A binder for the DUF6894 domain-containing protein from Bradyrhizobium faced a chemically mixed site, where helix, strand and loop brought aromatic and aliphatic side chains together with acidic and polar ones. The problem was to cover the greasy groups without burying charges or hydrogen-bonding groups unpartnered. All structures, and every verdict on whether a mutation helped, hurt or left binding alone, were computed rather than measured.

Target sequence: MTRYSFKISNGGDFSDSEELPNDQEAWHQALRTVRDIESTLNPNGGDWSLVVHREGDPLYRIDVRAQKLN

Starting nanobody (VHH) sequence: QVQLQESGGGLEQAGDSLRLSCAASGLTLSKYNMGWFRQAPGKEREFVAYITASGGLTYYTNSVKGRFTISRDNAKNTVYLQMNSLKPEDTAVYYCARQPYVDFQTLTFSPEYWGQGTQVTVSS

Predicted complex (target, then binder):
């Protein structure tokens, strides 16, 4: 088991840490977390990122941008 | 009609621990992001804790960080708030809330609706 942290970039203190067996499981958890948050995104859109660290080192980043164009 | 049922409130002394539960009828809670809010006498309802549907992210208001833990149990269709090291300032009605919309620019949470609440009272 390895410790991973999941943090929202530009989101203040949004973070959680979890013990997961490997990087592949950490990637799957990151994808689920982004999907969960997208279901309640502010209706005016926004930009945010989820950053995953493995034992304190950066591992993954998912960037999300939602814009209302008119 | 969806209803949220909070339970587990009570009278405690400072330093005690208490666990609140939130169950729903008419929906599967594991599909929703969930939160806890509280309202002290004479004050506005305030955000306490948030958890995503998959449980991959939690967030807490600063006054409860390190003391309170939000969690979920999909097998029991229940969301919990574990409250440790209780303080008199934690005295409030605690509300479970479904699907708070999140604004990351303002760090605000706006739930679709919440339950009837459960009273927590902490004496010094």
């Amino acid at each position: 088991m390895t410790r991973y942290s999941f943090k929202i970039s530009n989101g203040g203190d949004f973070s959680d840490s979890e013990e997961l067996p490997n990087d592949q499981e950490a990637w799957h958890q990151a994808l689920r977390t982004v999907r969960d948050i997208e279901s309640t995104l502010n209706p005016n859109g926004g930009d945010w990122s989820l950053v995953v660290h493995r034992e304190g080192d950066p591992l993954y980043r998912i960037d999300v941008r939602a814009q209302k164009l008119n | 009609q969806v209803q949220l049922q909070e339970s587990g409130g009570g009278l405690e002394q400072a330093g005690d621990s208490l666990r609140l539960s939130c169950a729903a009828s008419g929906l599967t809670l594991s599909k929703y992001n969930m939160g806890w809010f509280r309202q002290a006498p004479g004050k506005e309802r305030e955000f306490v804790a948030y958890i995503t549907a998959s449980g991959g992210l939690t967030y807490y208001t600063n006054s409860v960080k390190g003391r309170f833990t939000i969690s979920r149990d999909n097998a029991k269709n229940t969301v919990y708030l574990q409250m440790n090291s209780l303080k008199p300032e934690d005295t409030a009605v605690y509300y479970c809330a479904r699907q708070p919309y999140v604004d990351f620019q303002t760090l605000t949470f706006s739930p679709e609706y919440w339950g009837q609440g459960t009273q927590v009272t902490v004496s010094s």

Numbering ran sequentially along each chain, not by an antibody scheme. Each candidate was compared with the parent, meaning the best design so far. The first parent, the starting nanobody, could not be placed reliably on the target.

## Candidate 1: Y101F

With Y101F in the binder's CDR3, predicted binding was about equal to the parent's. The mutation removed a hydroxyl and kept the aromatic ring. Neither version settled into a dependable pose, so there were no contacts to compare, and Y101 stayed.

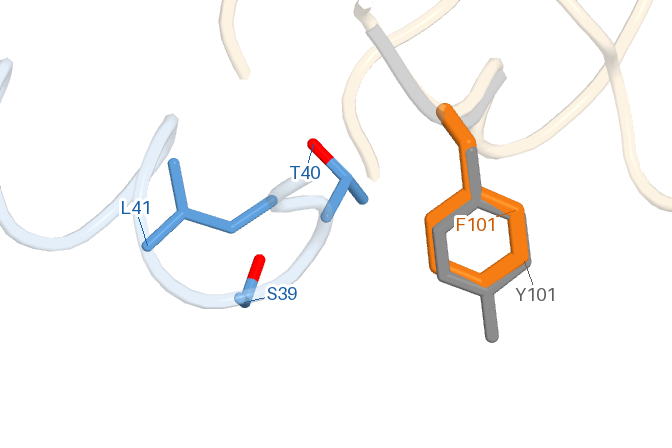
Y101F is shown with target S39, T40 and L41, with the old side chain gray, the new one orange and target residues blue, as in all the close-ups. The close-ups each come from a single predicted structure, whose polar contacts are dashed; the text follows the consensus of the predictions, so the two can differ.

## Candidate 2: L57F

L57F, in CDR2, appeared beneficial to predicted binding. Where the leucine design had no defined placement, the phenylalanine lay against target F6, F14, S15, D16 and T33, between strand and helix. A broad, flat ring probably suited the aromatic surface there better than a branched aliphatic group. This candidate became the parent.

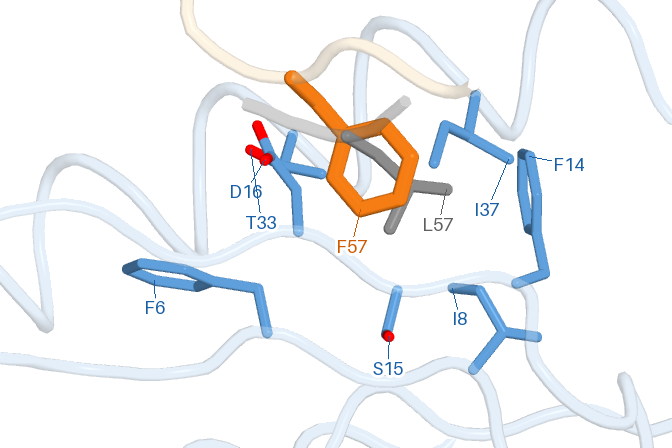
L57F is shown with target F6, I8, F14, S15, D16, T33 and I37.

## Candidate 3: F57N

In the F57N variant, modelled recognition of the target was far poorer than in the parent. The ring that had covered target F6 and F14 gave way to a small amide, and the pose became uncertain. Asparagine presumably offered too little nonpolar surface and was costly to bury. F57 was retained.

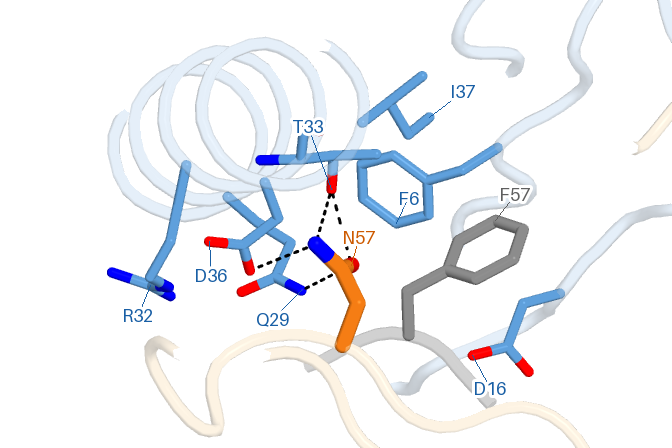
F57N is shown with target F6, D16, Q29, R32, T33, D36 and I37.

## Candidate 4: T52N

Predicted binding with T52N, also in CDR2, worsened sharply. The threonine had rested against D36 on the target's helix, whereas the asparagine variant could not be positioned with confidence. A compact, β-branched residue may have fitted there, or supported the loop, in a way the amide could not. The parent kept T52.

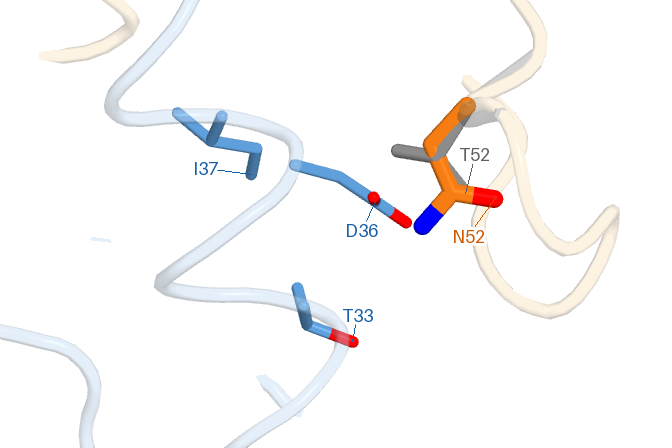
T52N, laid onto the earlier design's pose, is shown with target T33, D36 and I37.

## Candidate 5: F57A

The F57A variant was predicted to bind far more weakly than the parent and was dropped. Trimming the side chain to a methyl removed the ring that had met target F6, F14 and their neighbors, and no reliable pose remained. Since alanine added no polar group, the likely cause was lost packing. Together with the leucine and asparagine results, this suggested a need for aromatic bulk.

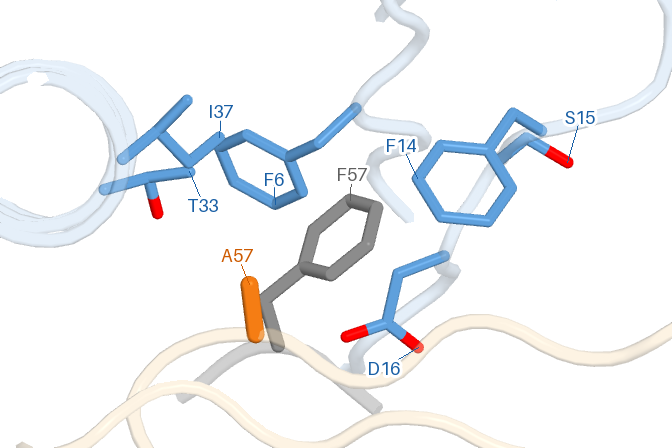
F57A is shown with target F6, F14, S15, D16, T33 and I37.

## Candidate 6: G56L

With G56L in CDR2, the modelled interface was much worse than the parent's. The glycine backbone had formed a hydrogen bond with target Q29, but the leucine variant had no trustworthy placement. A bulky nonpolar group may have crowded this close approach to a polar stretch of helix. G56 remained.

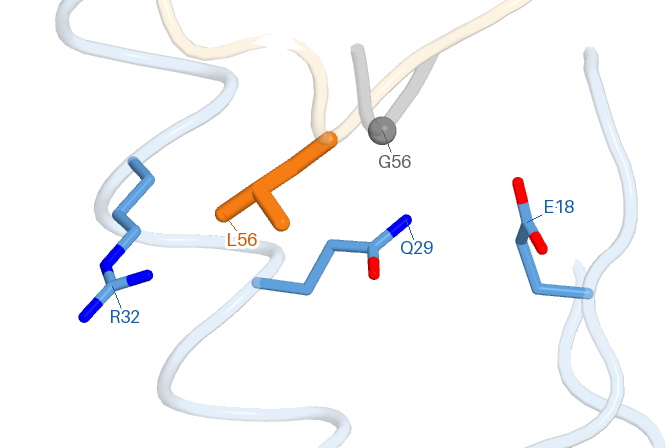
G56L is shown with target E18, Q29 and R32.

## Candidate 7: F104D

F104D, in CDR3, appeared strongly detrimental to predicted binding. The phenylalanine had occupied a hydrophobic patch formed by target I8, F14, I37, L41 and W48, and with aspartate the pose was no longer dependable. Burying a carboxylate there would probably have cost its hydration without supplying a countercharge. The mutation was discarded.

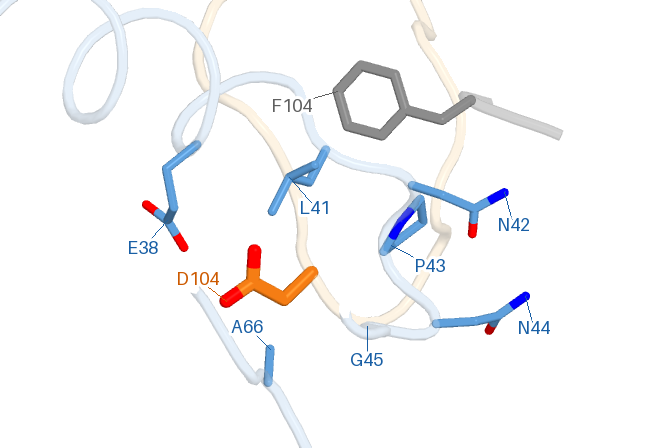
F104D, laid onto the earlier design's pose, is shown with target E38, L41, N42, P43, N44, G45 and A66.

## Candidate 8: P100K

In the P100K variant, computed recognition roughly matched the parent's. Proline and lysine alike only grazed target T40 from this CDR3 position, which probably explained the tolerance. Binder N33 lost its hydrogen bond to T40, and binder Q99 its packing there, without evident cost. P100 was kept.

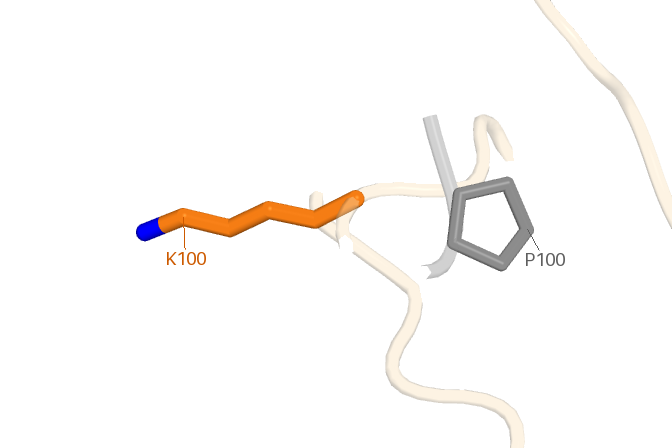
P100K is shown alone, with no target residue close enough to be drawn.

## Candidate 9: L107H

Predicted binding with L107H, in CDR3, worsened. Leucine had touched target G11 and F14, while histidine touched G12 and F14. Binder F57 gained target I8, and binder Y101 gained packing on L41 and a hydrogen bond to N42. However, binder N33 lost its hydrogen bond to T40, Y50 left target F14, and Y59 left target D13. The more polar ring may have been a poorer neighbor for F14, though so many shifts obscured the cause. L107 stayed.

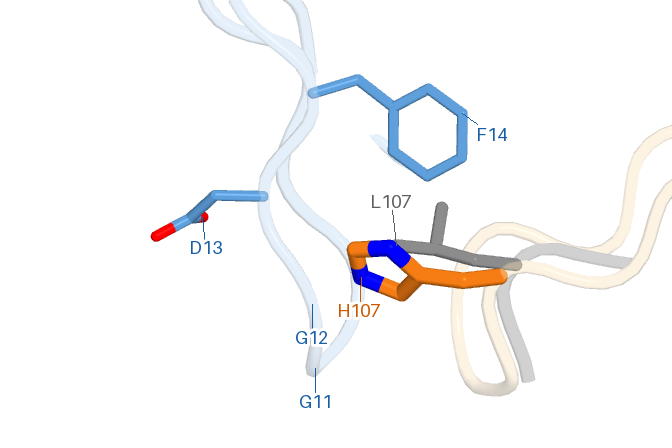
L107H is shown with target G11, G12, D13 and F14.

## Candidate 10: F104L

The F104L variant was predicted to bind more tightly than the parent, and replaced it. Leucine kept the contacts with target I8, F14, L41 and W48 but gave up I37, which binder F57 now reached. Unlike aspartate, it preserved the nonpolar character of the position, and its smaller, more adaptable shape may have seated better than the ring.

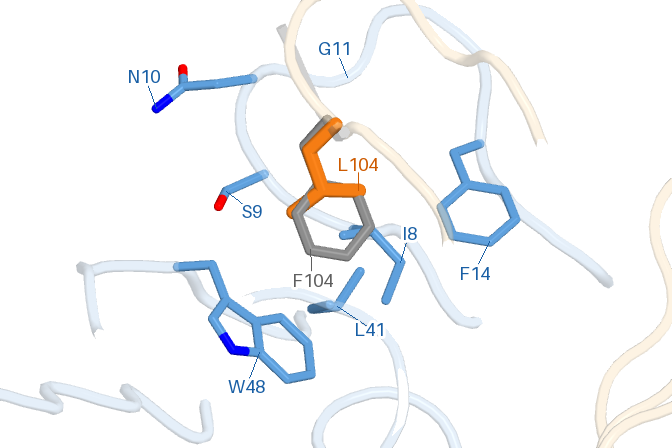
F104L is shown with target I8, S9, N10, G11, F14, L41 and W48.

## Candidate 11: G56S

With G56S, the modelled interface was better than the parent's. Serine preserved the backbone hydrogen bond to target Q29, packed against that residue and added a hydrogen bond to target T33. Binder N33 also gained packing on target T40. The contrast with leucine suggested room for a small side chain with a polar partner. S56 was carried forward.

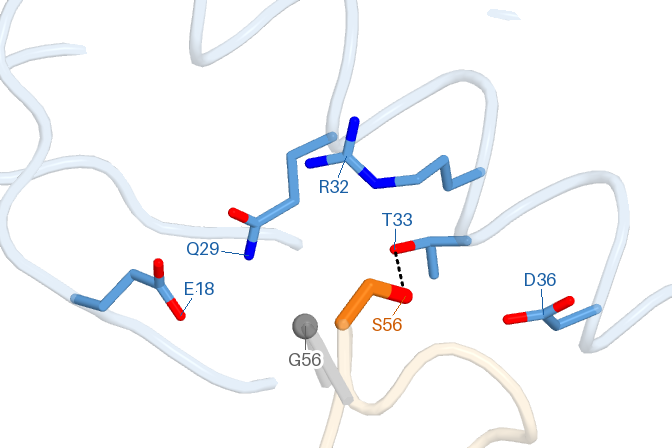
G56S is shown with target E18, Q29, R32, T33 and D36.

## Candidate 12: L104F

The reversion L104F appeared highly detrimental to predicted binding. In this parent, leucine touched target I8, N10, F14, L41 and W48; phenylalanine regained I37 but lost N10 and W48. Binder F57 lost target I37 and binder Q99 lost T40, although binder T52 gained a hydrogen bond to D36. The ring apparently fitted the patch less well and unsettled other contacts, so L104 remained.

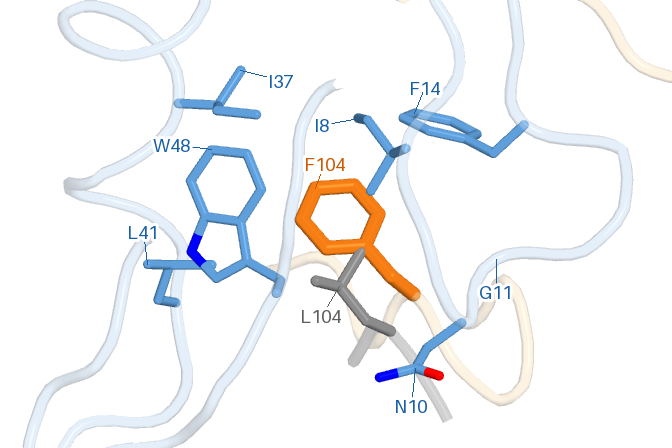
L104F is shown with target I8, N10, G11, F14, I37, L41 and W48.

## Candidate 13: T58R

In the T58R variant, predicted recognition improved over the parent. This CDR2 position already made a backbone hydrogen bond to target D16. Arginine kept it, packed along D16 and formed salt bridges with D16 and E18. Pairing a long cationic side chain with the acidic strand evidently outweighed the packing lost between binder N33 and target T40, and between binder F57 and target I37. This became the new parent.

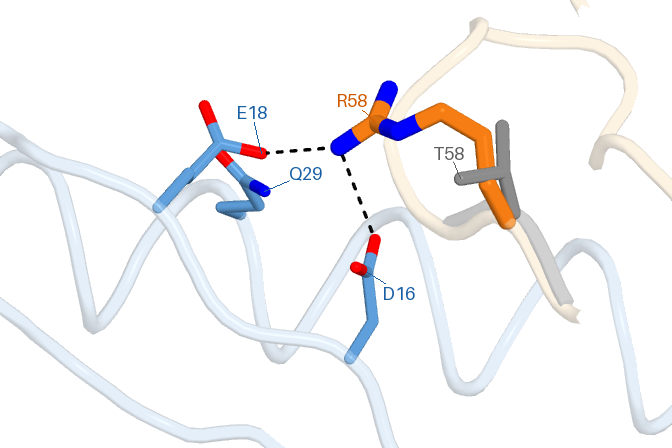
T58R is shown with target D16, E18 and Q29.

## Candidate 14: S56T

Predicted binding with S56T held about level. Threonine reproduced serine's interactions with target Q29 and T33 and additionally touched R32. The shared hydroxyl seemed to be what mattered, with the extra methyl tolerated but unrewarded. The parent kept S56.

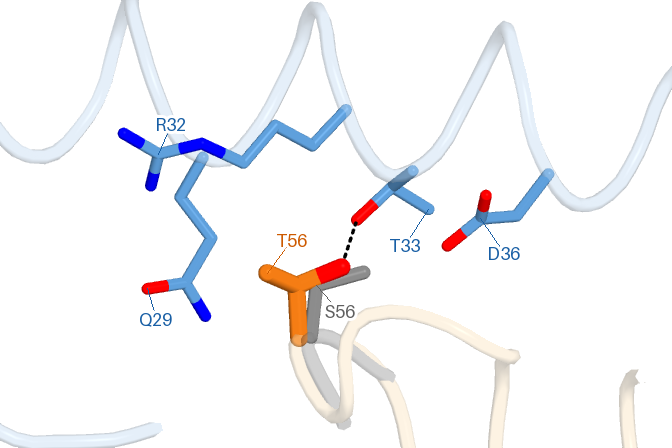
S56T is shown with target Q29, R32, T33 and D36.

## Candidate 15: L104F

The L104F variant, now made alongside R58, was predicted to bind more weakly than the parent. Phenylalanine retained target I8 and F14 but traded L41 and W48 for I37, while binder Q99 and Y101 both lost packing on target T40. The penalty was milder than before but again suggested that leucine fitted better, and L104 stayed.

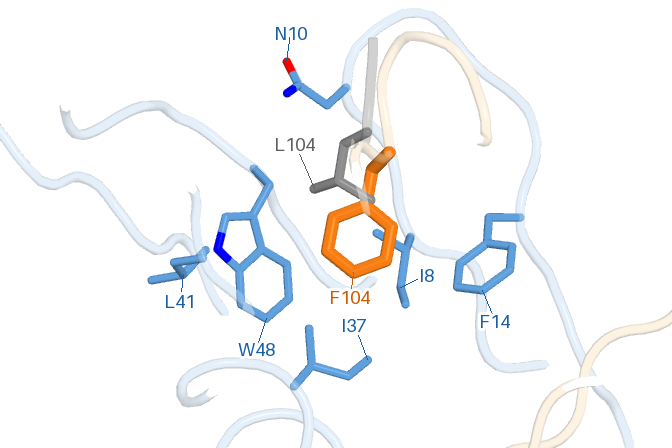
L104F is shown with target I8, N10, F14, I37, L41 and W48.

## Candidate 16: T52Y

With T52Y, the modelled interface was far worse than the parent's, and the mutation was rejected. The threonine's contact with target D36 gave way to an uncertain pose. Tyrosine was probably too large to sit so near the helix, though the asparagine result suggested that shape mattered as well as size.

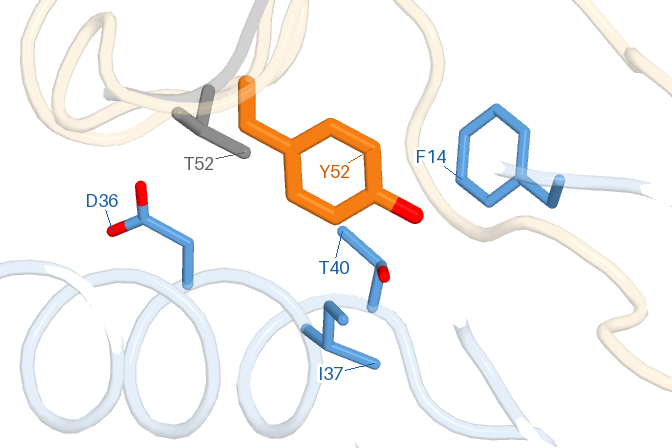
T52Y is shown with target F14, D36, I37 and T40.

## The resulting design

The best design was candidate 13, carrying G56S, L57F, T58R and F104L. Its predicted binding was far better than that of the start, and its interface was modelled with confidence.

Final sequence: QVQLQESGGGLEQAGDSLRLSCAASGLTLSKYNMGWFRQAPGKEREFVAYITASGSFRYYTNSVKGRFTISRDNAKNTVYLQMNSLKPEDTAVYYCARQPYVDLQTLTFSPEYWGQGTQVTVSS

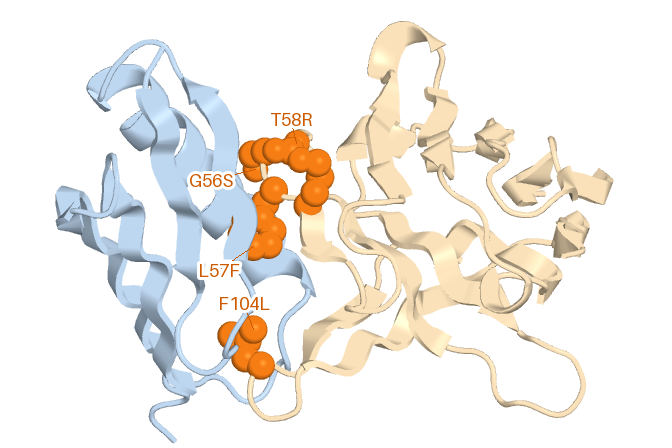
The whole final complex is shown with the target pale blue, the binder pale orange and the side chains that differ from the start as orange spheres.

The predictions favored hydrophobic anchors of distinct shapes: an aromatic ring at binder position 57 over target F6, I8 and F14, and leucine at 104 against I8, F14, L41 and W48. Binder Y50, Y59, V102, L107 and F109 also gathered around target F14.

Around that core, they favored serine or threonine at binder 56 for target Q29 and T33, arginine at 58 for D16 and E18, and threonine at 52 beside D36. Other polar contacts went untested by direct mutation: binder N33, A53 and S54 hydrogen-bonded to target D36, N33 and V102 to T40, and Y59 to D13, which also formed a salt bridge with framework K65. Position 100 tolerated lysine.

The predictions argued against leucine, asparagine or alanine at binder 57, aspartate or phenylalanine at 104, leucine at 56, asparagine or tyrosine at 52, and histidine at 107.